Student: The target is a nuclear transport factor 2 family protein from Streptomyces.

Target sequence: MSTPATDCSVLRDRLDITEVCTRMCWHTDKREWELLRGSVFADTVLVDYTSLHGGKPAEMAAAELIGAWRDRLSGLTSTQHLITNHLVRVTGDTAVATADFQATHLLPNPYGGPLWTLGGHYRFTLRRTPAGWRIDGLTMTTDWAYGNHEIMERSTR

Starting binder: VEELKRELRRLIRELEERGNSPFSDEDDRRSYLESFEDAINSDDEEELREGIYYARRLLARNR

In silico complex, binder last:
Amino acid sequence: MSTPATDCSVLRDRLDITEVCTRMCWHTDKREWELLRGSVFADTVLVDYTSLHGGKPAEMAAAELIGAWRDRLSGLTSTQHLITNHLVRVTGDTAVATADFQATHLLPNPYGGPLWTLGGHYRFTLRRTPAGWRIDGLTMTTDWAYGNHEIMERSTR
Amino acid sequence: VEELKRELRRLIRELEERGNSPFSDEDDRRSYLESFEDAINSDDEEELREGIYYARRLLARNR
């Protein structure tokens, strides 16, 4: 039987994990790369974006992952990653969170529409650290896409 | 310039025959086709090569 203090800790953990997942999307869209590095990821992250680009899952330094995102996204006028429907399961000092996302990319351009939206879901693994919860695993699964994908190629030209 | 225009017109005809299949919707299709026509009217080789590039990418999509 949990105590009131134990119940508050569980609720706090679930809220903190939800916020860490939300911060990932928020700081990326606001190009707050130092905050993203300092508040979201563990030092090493197991990354699986194979649903989007194929290849294999990889362990990456957080700085390396963030650098790749900065390089891919900085040529766009803006991005908006919306994340919701969080389901969080905490087990001691580890957790798993799943959520849906929609990520819209904007680049006005001469060929086709200015928007491309990717829809899908994330699976996060997290661990408790002295500085708080941190993501140490990230799987992104694409479920659908809509719009002018060519803006993604154009933004890196 | 004239060879690039001929190639782009050929690709546009092929795209028009596919209807909306290579595009996300009718508005997207119209936007692309208008931009291709602008490239043809520009008489600019760089703009024509850009149009050809995107037309070929659209045709290569499996839709």

Tutor: Every structure and outcome here is predicted by a model, not measured in an experiment.

Student: What does Gly51Tyr + Tyr53Lys + Arg61Ser do in the binder's third helix?

Tutor: The starting binder has no reliable placement on the target, so these residues have no known partners. The new design ranks lower. Its placement is also uncertain, leaving no contacts to explain why, and we keep the start.

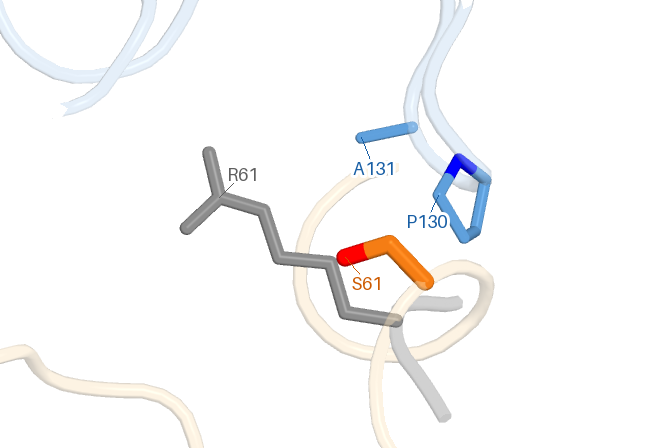
Arg61Ser near target Pro130 and Ala131, with the old binder overlaid on the new pose, the old side chain gray, the new one orange and target residues blue. Dashes in these pictures mark polar contacts in a single prediction; some don't hold up in repeat predictions, and the text doesn't count them.

Student: And Glu50Ser alone, in the same helix?

Tutor: Glu50 likewise has no established contacts. The mutation is predicted to impair binding, so it is dropped. It removes a negative charge, but without a credible complex the cause is unclear.

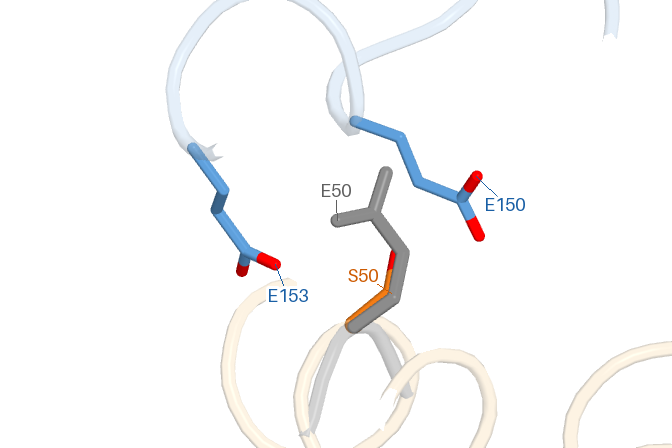
Glu50Ser near target Glu150 and Glu153, with the old binder overlaid on the new pose.

Student: What about Asp28Asn + Tyr32Phe in the second helix?

Tutor: Neither old residue has a known partner. This is a better predicted binder and becomes the best design so far, with a defined interface. Asn28 hydrogen-bonds to the backbone of target Gly112 and rests against Gly147. Phe32 nestles among target Tyr111, Gly112, Asn148 and Glu150. Shedding a charge and a hydroxyl may make this face easier to bury, though neither mutation can take the credit alone.

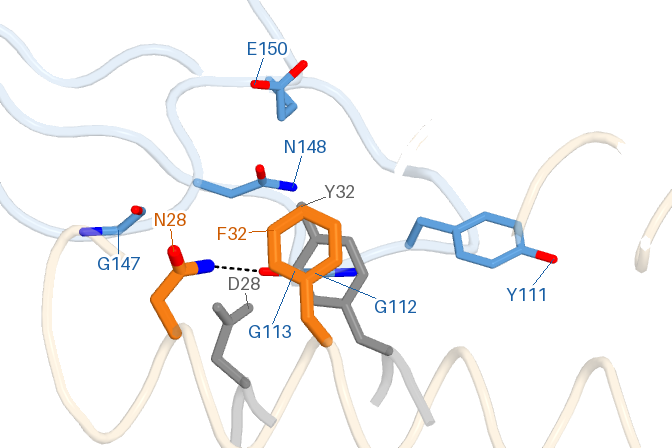
Asp28Asn + Tyr32Phe with target Tyr111, Gly112, Gly147, Asn148 and Glu150.

Student: How does Leu58Phe fare on that background?

Tutor: Leu58, in the third helix, makes no lasting contact with the target. The mutation is predicted to destabilize the complex greatly, and we discard it. The binder no longer has a clear placement, which Leu58's lack of contacts doesn't explain.

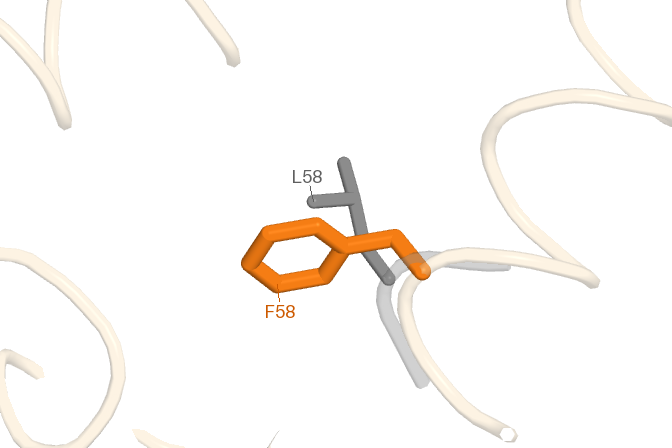
Leu58Phe overlaid on the earlier pose, with no target residue close enough to draw.

Student: What about Phe32Leu + Ser35Ala + Tyr54Phe?

Tutor: Phe32 has the contacts just described. Its helix neighbor Ser35 hydrogen-bonds to the backbone of target Pro110 and Gly112 and touches Tyr111. Binder Tyr54 lies against target Tyr111 and Glu150 and hydrogen-bonds to Arg154 and Arg157. The design ranks far lower and is set aside. No dependable pose remains, plausibly because an aromatic ring and two hydrogen-bonding hydroxyls go at once.

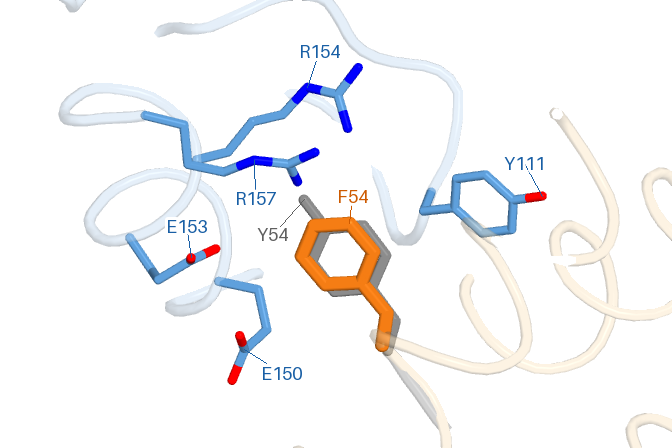
Tyr54Phe overlaid on the earlier pose, near target Tyr111, Glu150, Arg154 and Arg157.

Student: And Ser31Asp, in the second helix?

Tutor: Ser31 touches target Gly112 and hydrogen-bonds to the backbone of Gly112 and Gly113. The mutation is predicted to improve binding, and we carry it forward. Asp31 still sits against Gly112, but both hydrogen bonds disappear, as does the one from binder Asn28 to Gly112. The contacts don't account for the gain, though those bonds are evidently dispensable.

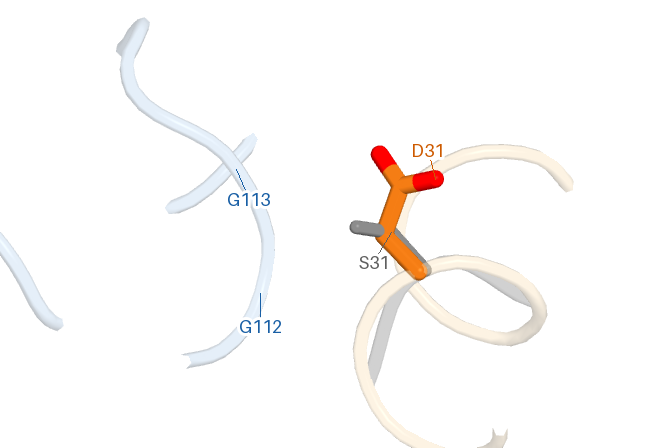
Ser31Asp beside target Gly112 and Gly113.

Student: What happens with Glu46Asp + Glu47Leu + Leu58Phe?

Tutor: All are in the third helix, where Glu46 and Leu58 have no regular partner and Glu47 hydrogen-bonds to target Tyr111 through its own backbone. Together they are predicted to boost binding, giving a new best design so far. Leu47 keeps that bond and adds side-chain contact with target Pro110 and Tyr111, rings that should suit a nonpolar neighbor. Phe58 meets target Glu150, while Asp46 stays unengaged. Binder Asp25 and Asn28 lose their hold on target Gly147, and Tyr54 loses its bond to Arg154. Leu58Phe ranked far lower alone, so its effect seems to depend on the surrounding sequence.

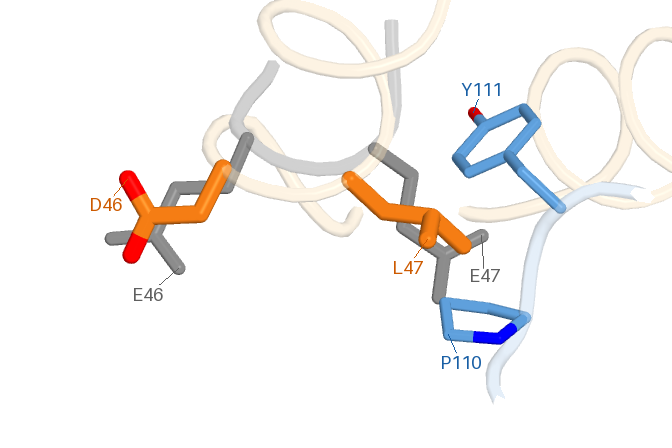
Glu46Asp + Glu47Leu with target Pro110 and Tyr111.

Student: How about Asn28His + Phe36Ser + Tyr53Lys?

Tutor: Asn28 now only grazes target Gly147 and Asn148. Phe36, in the second helix, leans on target Tyr111, and Tyr53 hydrogen-bonds to target Glu153. This is a much poorer predicted binder, so we drop it. Its position on the target is unresolved. Taking Phe36's ring away from Tyr111 is a plausible cause, but the other mutations may contribute.

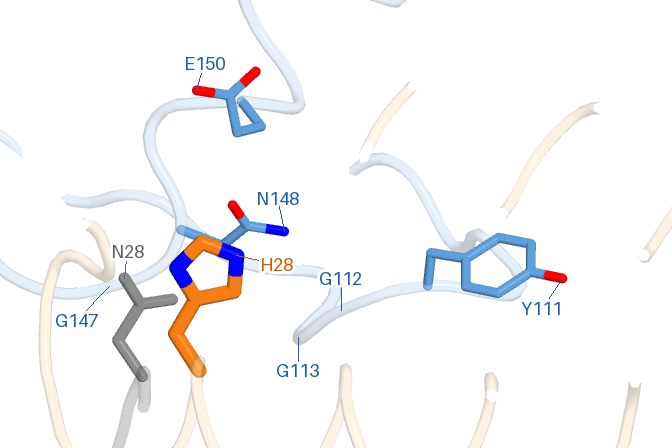
Asn28His near target Gly112, Gly147 and Asn148.

Student: And Ser24Asp + Asp31Ser + Glu50Val + Phe58His?

Tutor: Ser24, in a binder loop, hydrogen-bonds to the backbone of target Gly147. Asp31 touches Gly112, and Phe58 touches Glu150. Glu50 rests on target Tyr111 and forms salt bridges with Arg154 and Arg157. The set is predicted to diminish binding sharply and isn't kept. The model cannot place this binder reliably. Valine can't pair with the arginines, and undoing the favorable Ser31Asp may add to the cost.

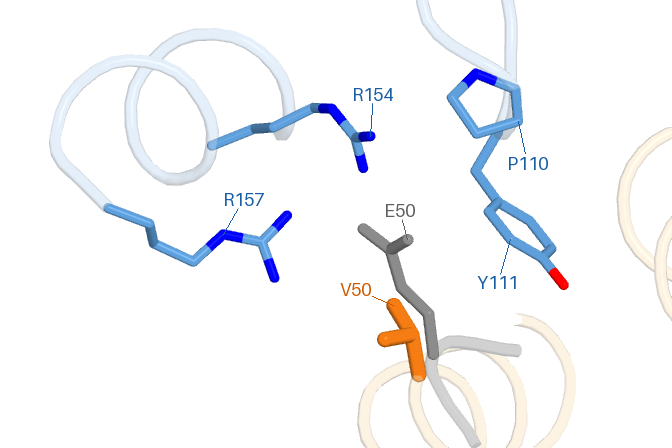
Glu50Val overlaid on the earlier pose, near target Tyr111, Arg154 and Arg157.

Student: What does Asn28Asp + Glu37Gln + Leu47Phe do?

Tutor: Asn28 is at the fringe of the interface, Glu37 in the second helix has no stable partner, and Leu47 sits on target Pro110 and Tyr111. The design ranks much lower and is rejected. None of the three new residues holds a contact with the target. Phenylalanine may be too bulky for leucine's spot, or the restored charge at position 28 may be unwelcome.

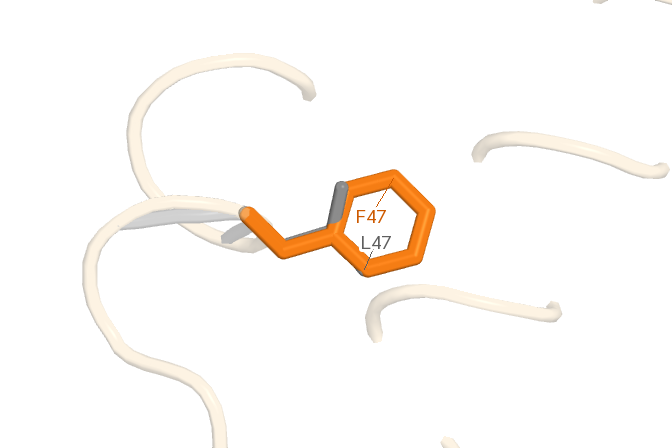
Leu47Phe, with the old binder overlaid on the new pose and no target residue close enough to draw.

Student: What if Leu47Phe comes in Asp25Gly + Asp27Glu + Leu47Phe?

Tutor: Besides Leu47's contacts, this involves target Tyr146. Asp25 touches it from the binder's loop, and Asp27 in the second helix both touches and hydrogen-bonds to it. Binding is predicted to be severely impaired, with no trustworthy pose, so we move on without it. Suspicion of Phe47 grows, though glycine could also loosen the loop and the longer glutamate could misalign the hydrogen bond.

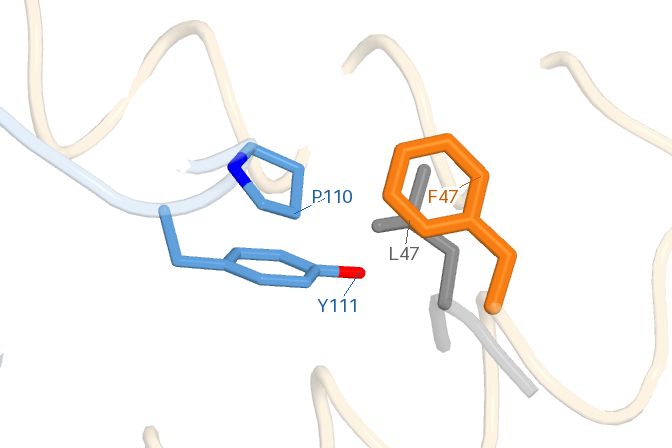
Leu47Phe near target Pro110 and Tyr111.

Student: And Phe36Trp + Glu50Met + Phe58His?

Tutor: Phe36 and Glu50 both contact target Tyr111, Glu50 pairs with the two arginines, and Phe58 lies against Glu150. The combination is predicted to destabilize the complex strongly and is discarded. No convincing arrangement emerges. Methionine lacks the charge for salt bridges, tryptophan may crowd Tyr111, and histidine offers less nonpolar surface than phenylalanine.

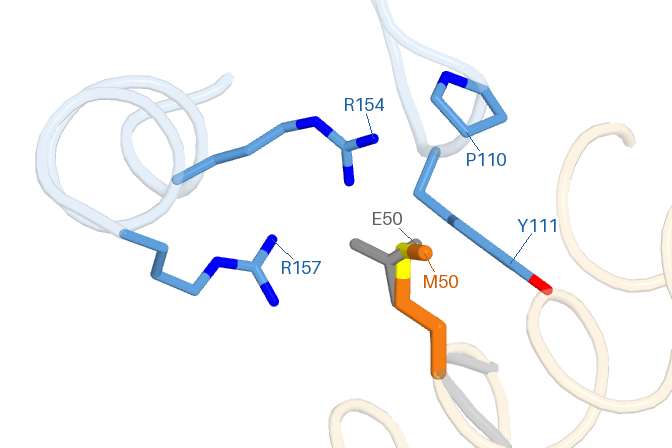
Glu50Met overlaid on the earlier pose, near target Tyr111, Arg154 and Arg157.

Student: How does Arg29Phe + Arg57Lys turn out?

Tutor: Arg29, in the second helix, has no persistent target contact. Arg57, in the third, forms a salt bridge with target Glu150. The result is a far poorer predicted binder without a settled pose, and we leave it. Lysine keeps the positive charge, so Phe29 may be disturbing the binder itself, but the contacts can't tell us.

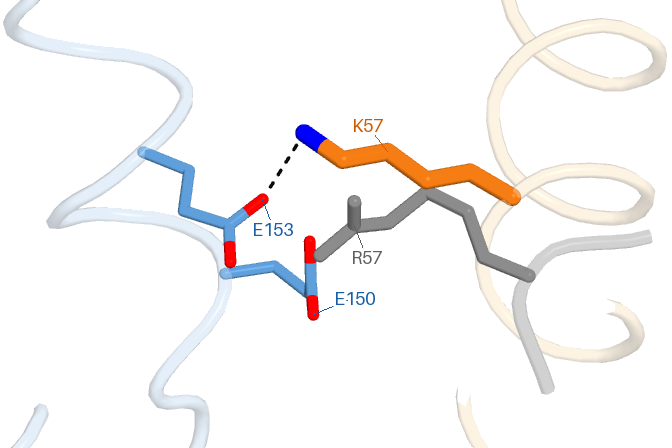
Arg57Lys near target Glu150 and Glu153.

Student: What about Asp27Asn + Asp31Glu + Glu50Tyr?

Tutor: Asp27 bonds to target Tyr146, Asp31 touches Gly112, and Glu50 bridges Arg154 and Arg157. This design ranks far lower, has no reliable placement and isn't adopted. Every replacement of Glu50 so far removes its charge and comes in a lower-ranking design. That suggests the salt bridges matter, although the mutations at 27 and 31 could share the blame.

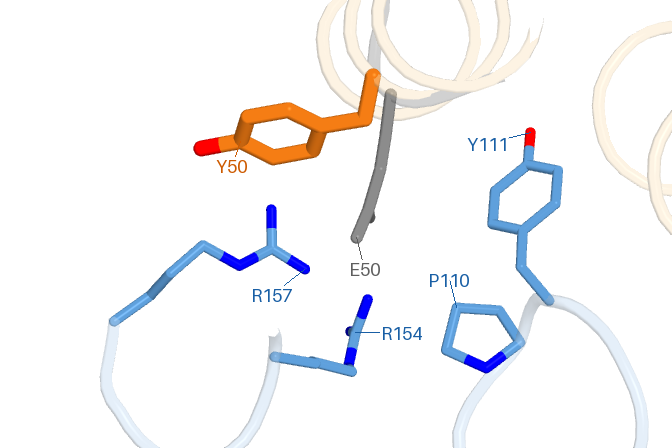
Glu50Tyr overlaid on the earlier pose, near target Tyr111, Arg154 and Arg157.

Student: And Arg18Leu + Glu26Ala + Ile40Leu + Arg57Lys?

Tutor: Arg18 in the first helix, and Glu26 and Ile40 in the second, make no consistent target contact. Arg57 pairs with target Glu150. These mutations are predicted to stabilize the complex, making this the best design so far. Lys57 forms salt bridges with both Glu150 and Glu153, while binder Asp25 eases away from Tyr146. The other three stay off the interface, though leucine and alanine may favor the helices. The added bridge could help, and lysine's acceptability here points toward Arg29Phe as the earlier problem.

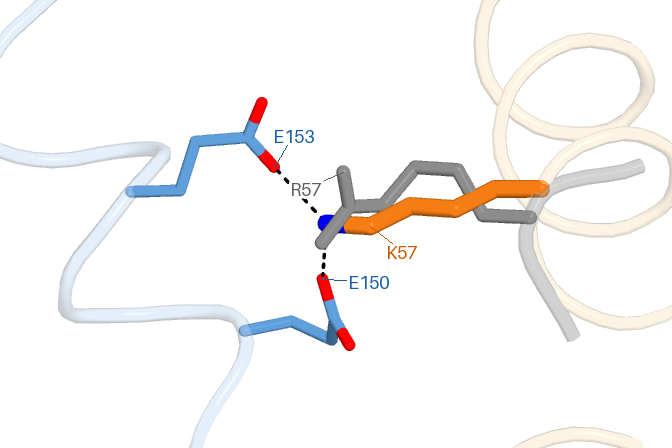
Arg57Lys with target Glu150 and Glu153.

Student: What does Asp25Ser + Glu37Gln + Glu45Ala do?

Tutor: Asp25 now just brushes target Tyr146, and neither Glu37 nor the third helix's Glu45 engages the target. The set is predicted to diminish binding greatly, so it is dropped. The pose becomes uncertain, which such sparse contacts don't explain. Losing three negative charges might alter the binder's fold or overall electrostatics.

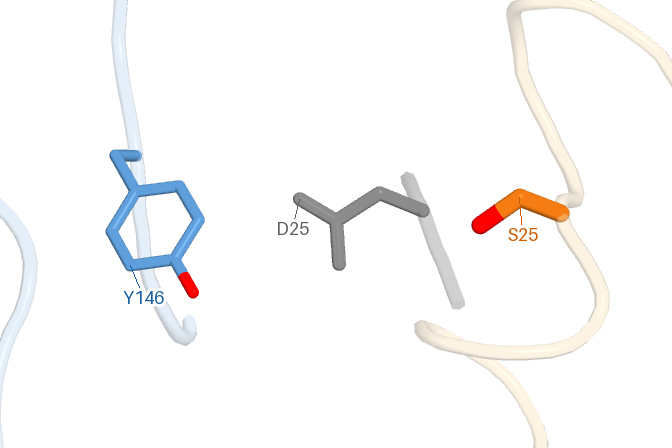
Asp25Ser overlaid on the earlier pose, near target Tyr146.

Student: Which design is best overall?

Tutor: The one carrying Asp28Asn + Tyr32Phe, then Ser31Asp, then Glu46Asp + Glu47Leu + Leu58Phe, and finally Arg18Leu + Glu26Ala + Ile40Leu + Arg57Lys. It is a far better predicted binder than the start, with a confidently modelled interface.

Final binder: VEELKRELRRLIRELEELGNSPFSDADNRRDFLESFEDALNSDDEDLLREGIYYARKFLARNR

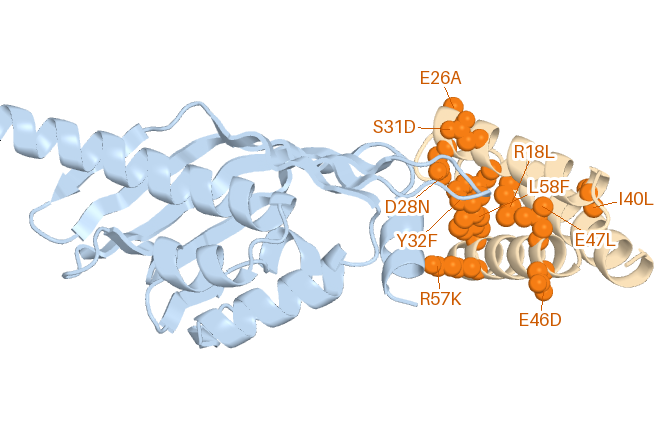
The whole final complex, with the target pale blue, the binder pale orange and side chains that differ from the start as orange spheres.

Student: So what does this target want from a binder?

Tutor: The predictions favor two helices that enclose target Tyr111 and its loop. Binder Phe32, Phe36 and Tyr54 supply aromatic surface, and Leu47 adds a medium-sized nonpolar side chain. Ser35's hydroxyl can bond to the loop's backbone, while Gly51 bonds to Tyr111 through its own backbone. Aspartate is preferred to serine at 31, and Asp27 reaches target Tyr146.

Along the target's helix, they favor complementary charges: Glu50 for Arg154 and Arg157, Lys57 for Glu150 and Glu153, and Arg61 for Glu150. Tyr53 adds a hydrogen bond to Glu153, and Phe58 contacts Glu150 in this background.

They argue against neutralizing position 50, enlarging 47, replacing the phenylalanines around Tyr111, or assuming that residues off the interface can change freely. Most of these warnings come from combined mutations, so they are less certain for any single position.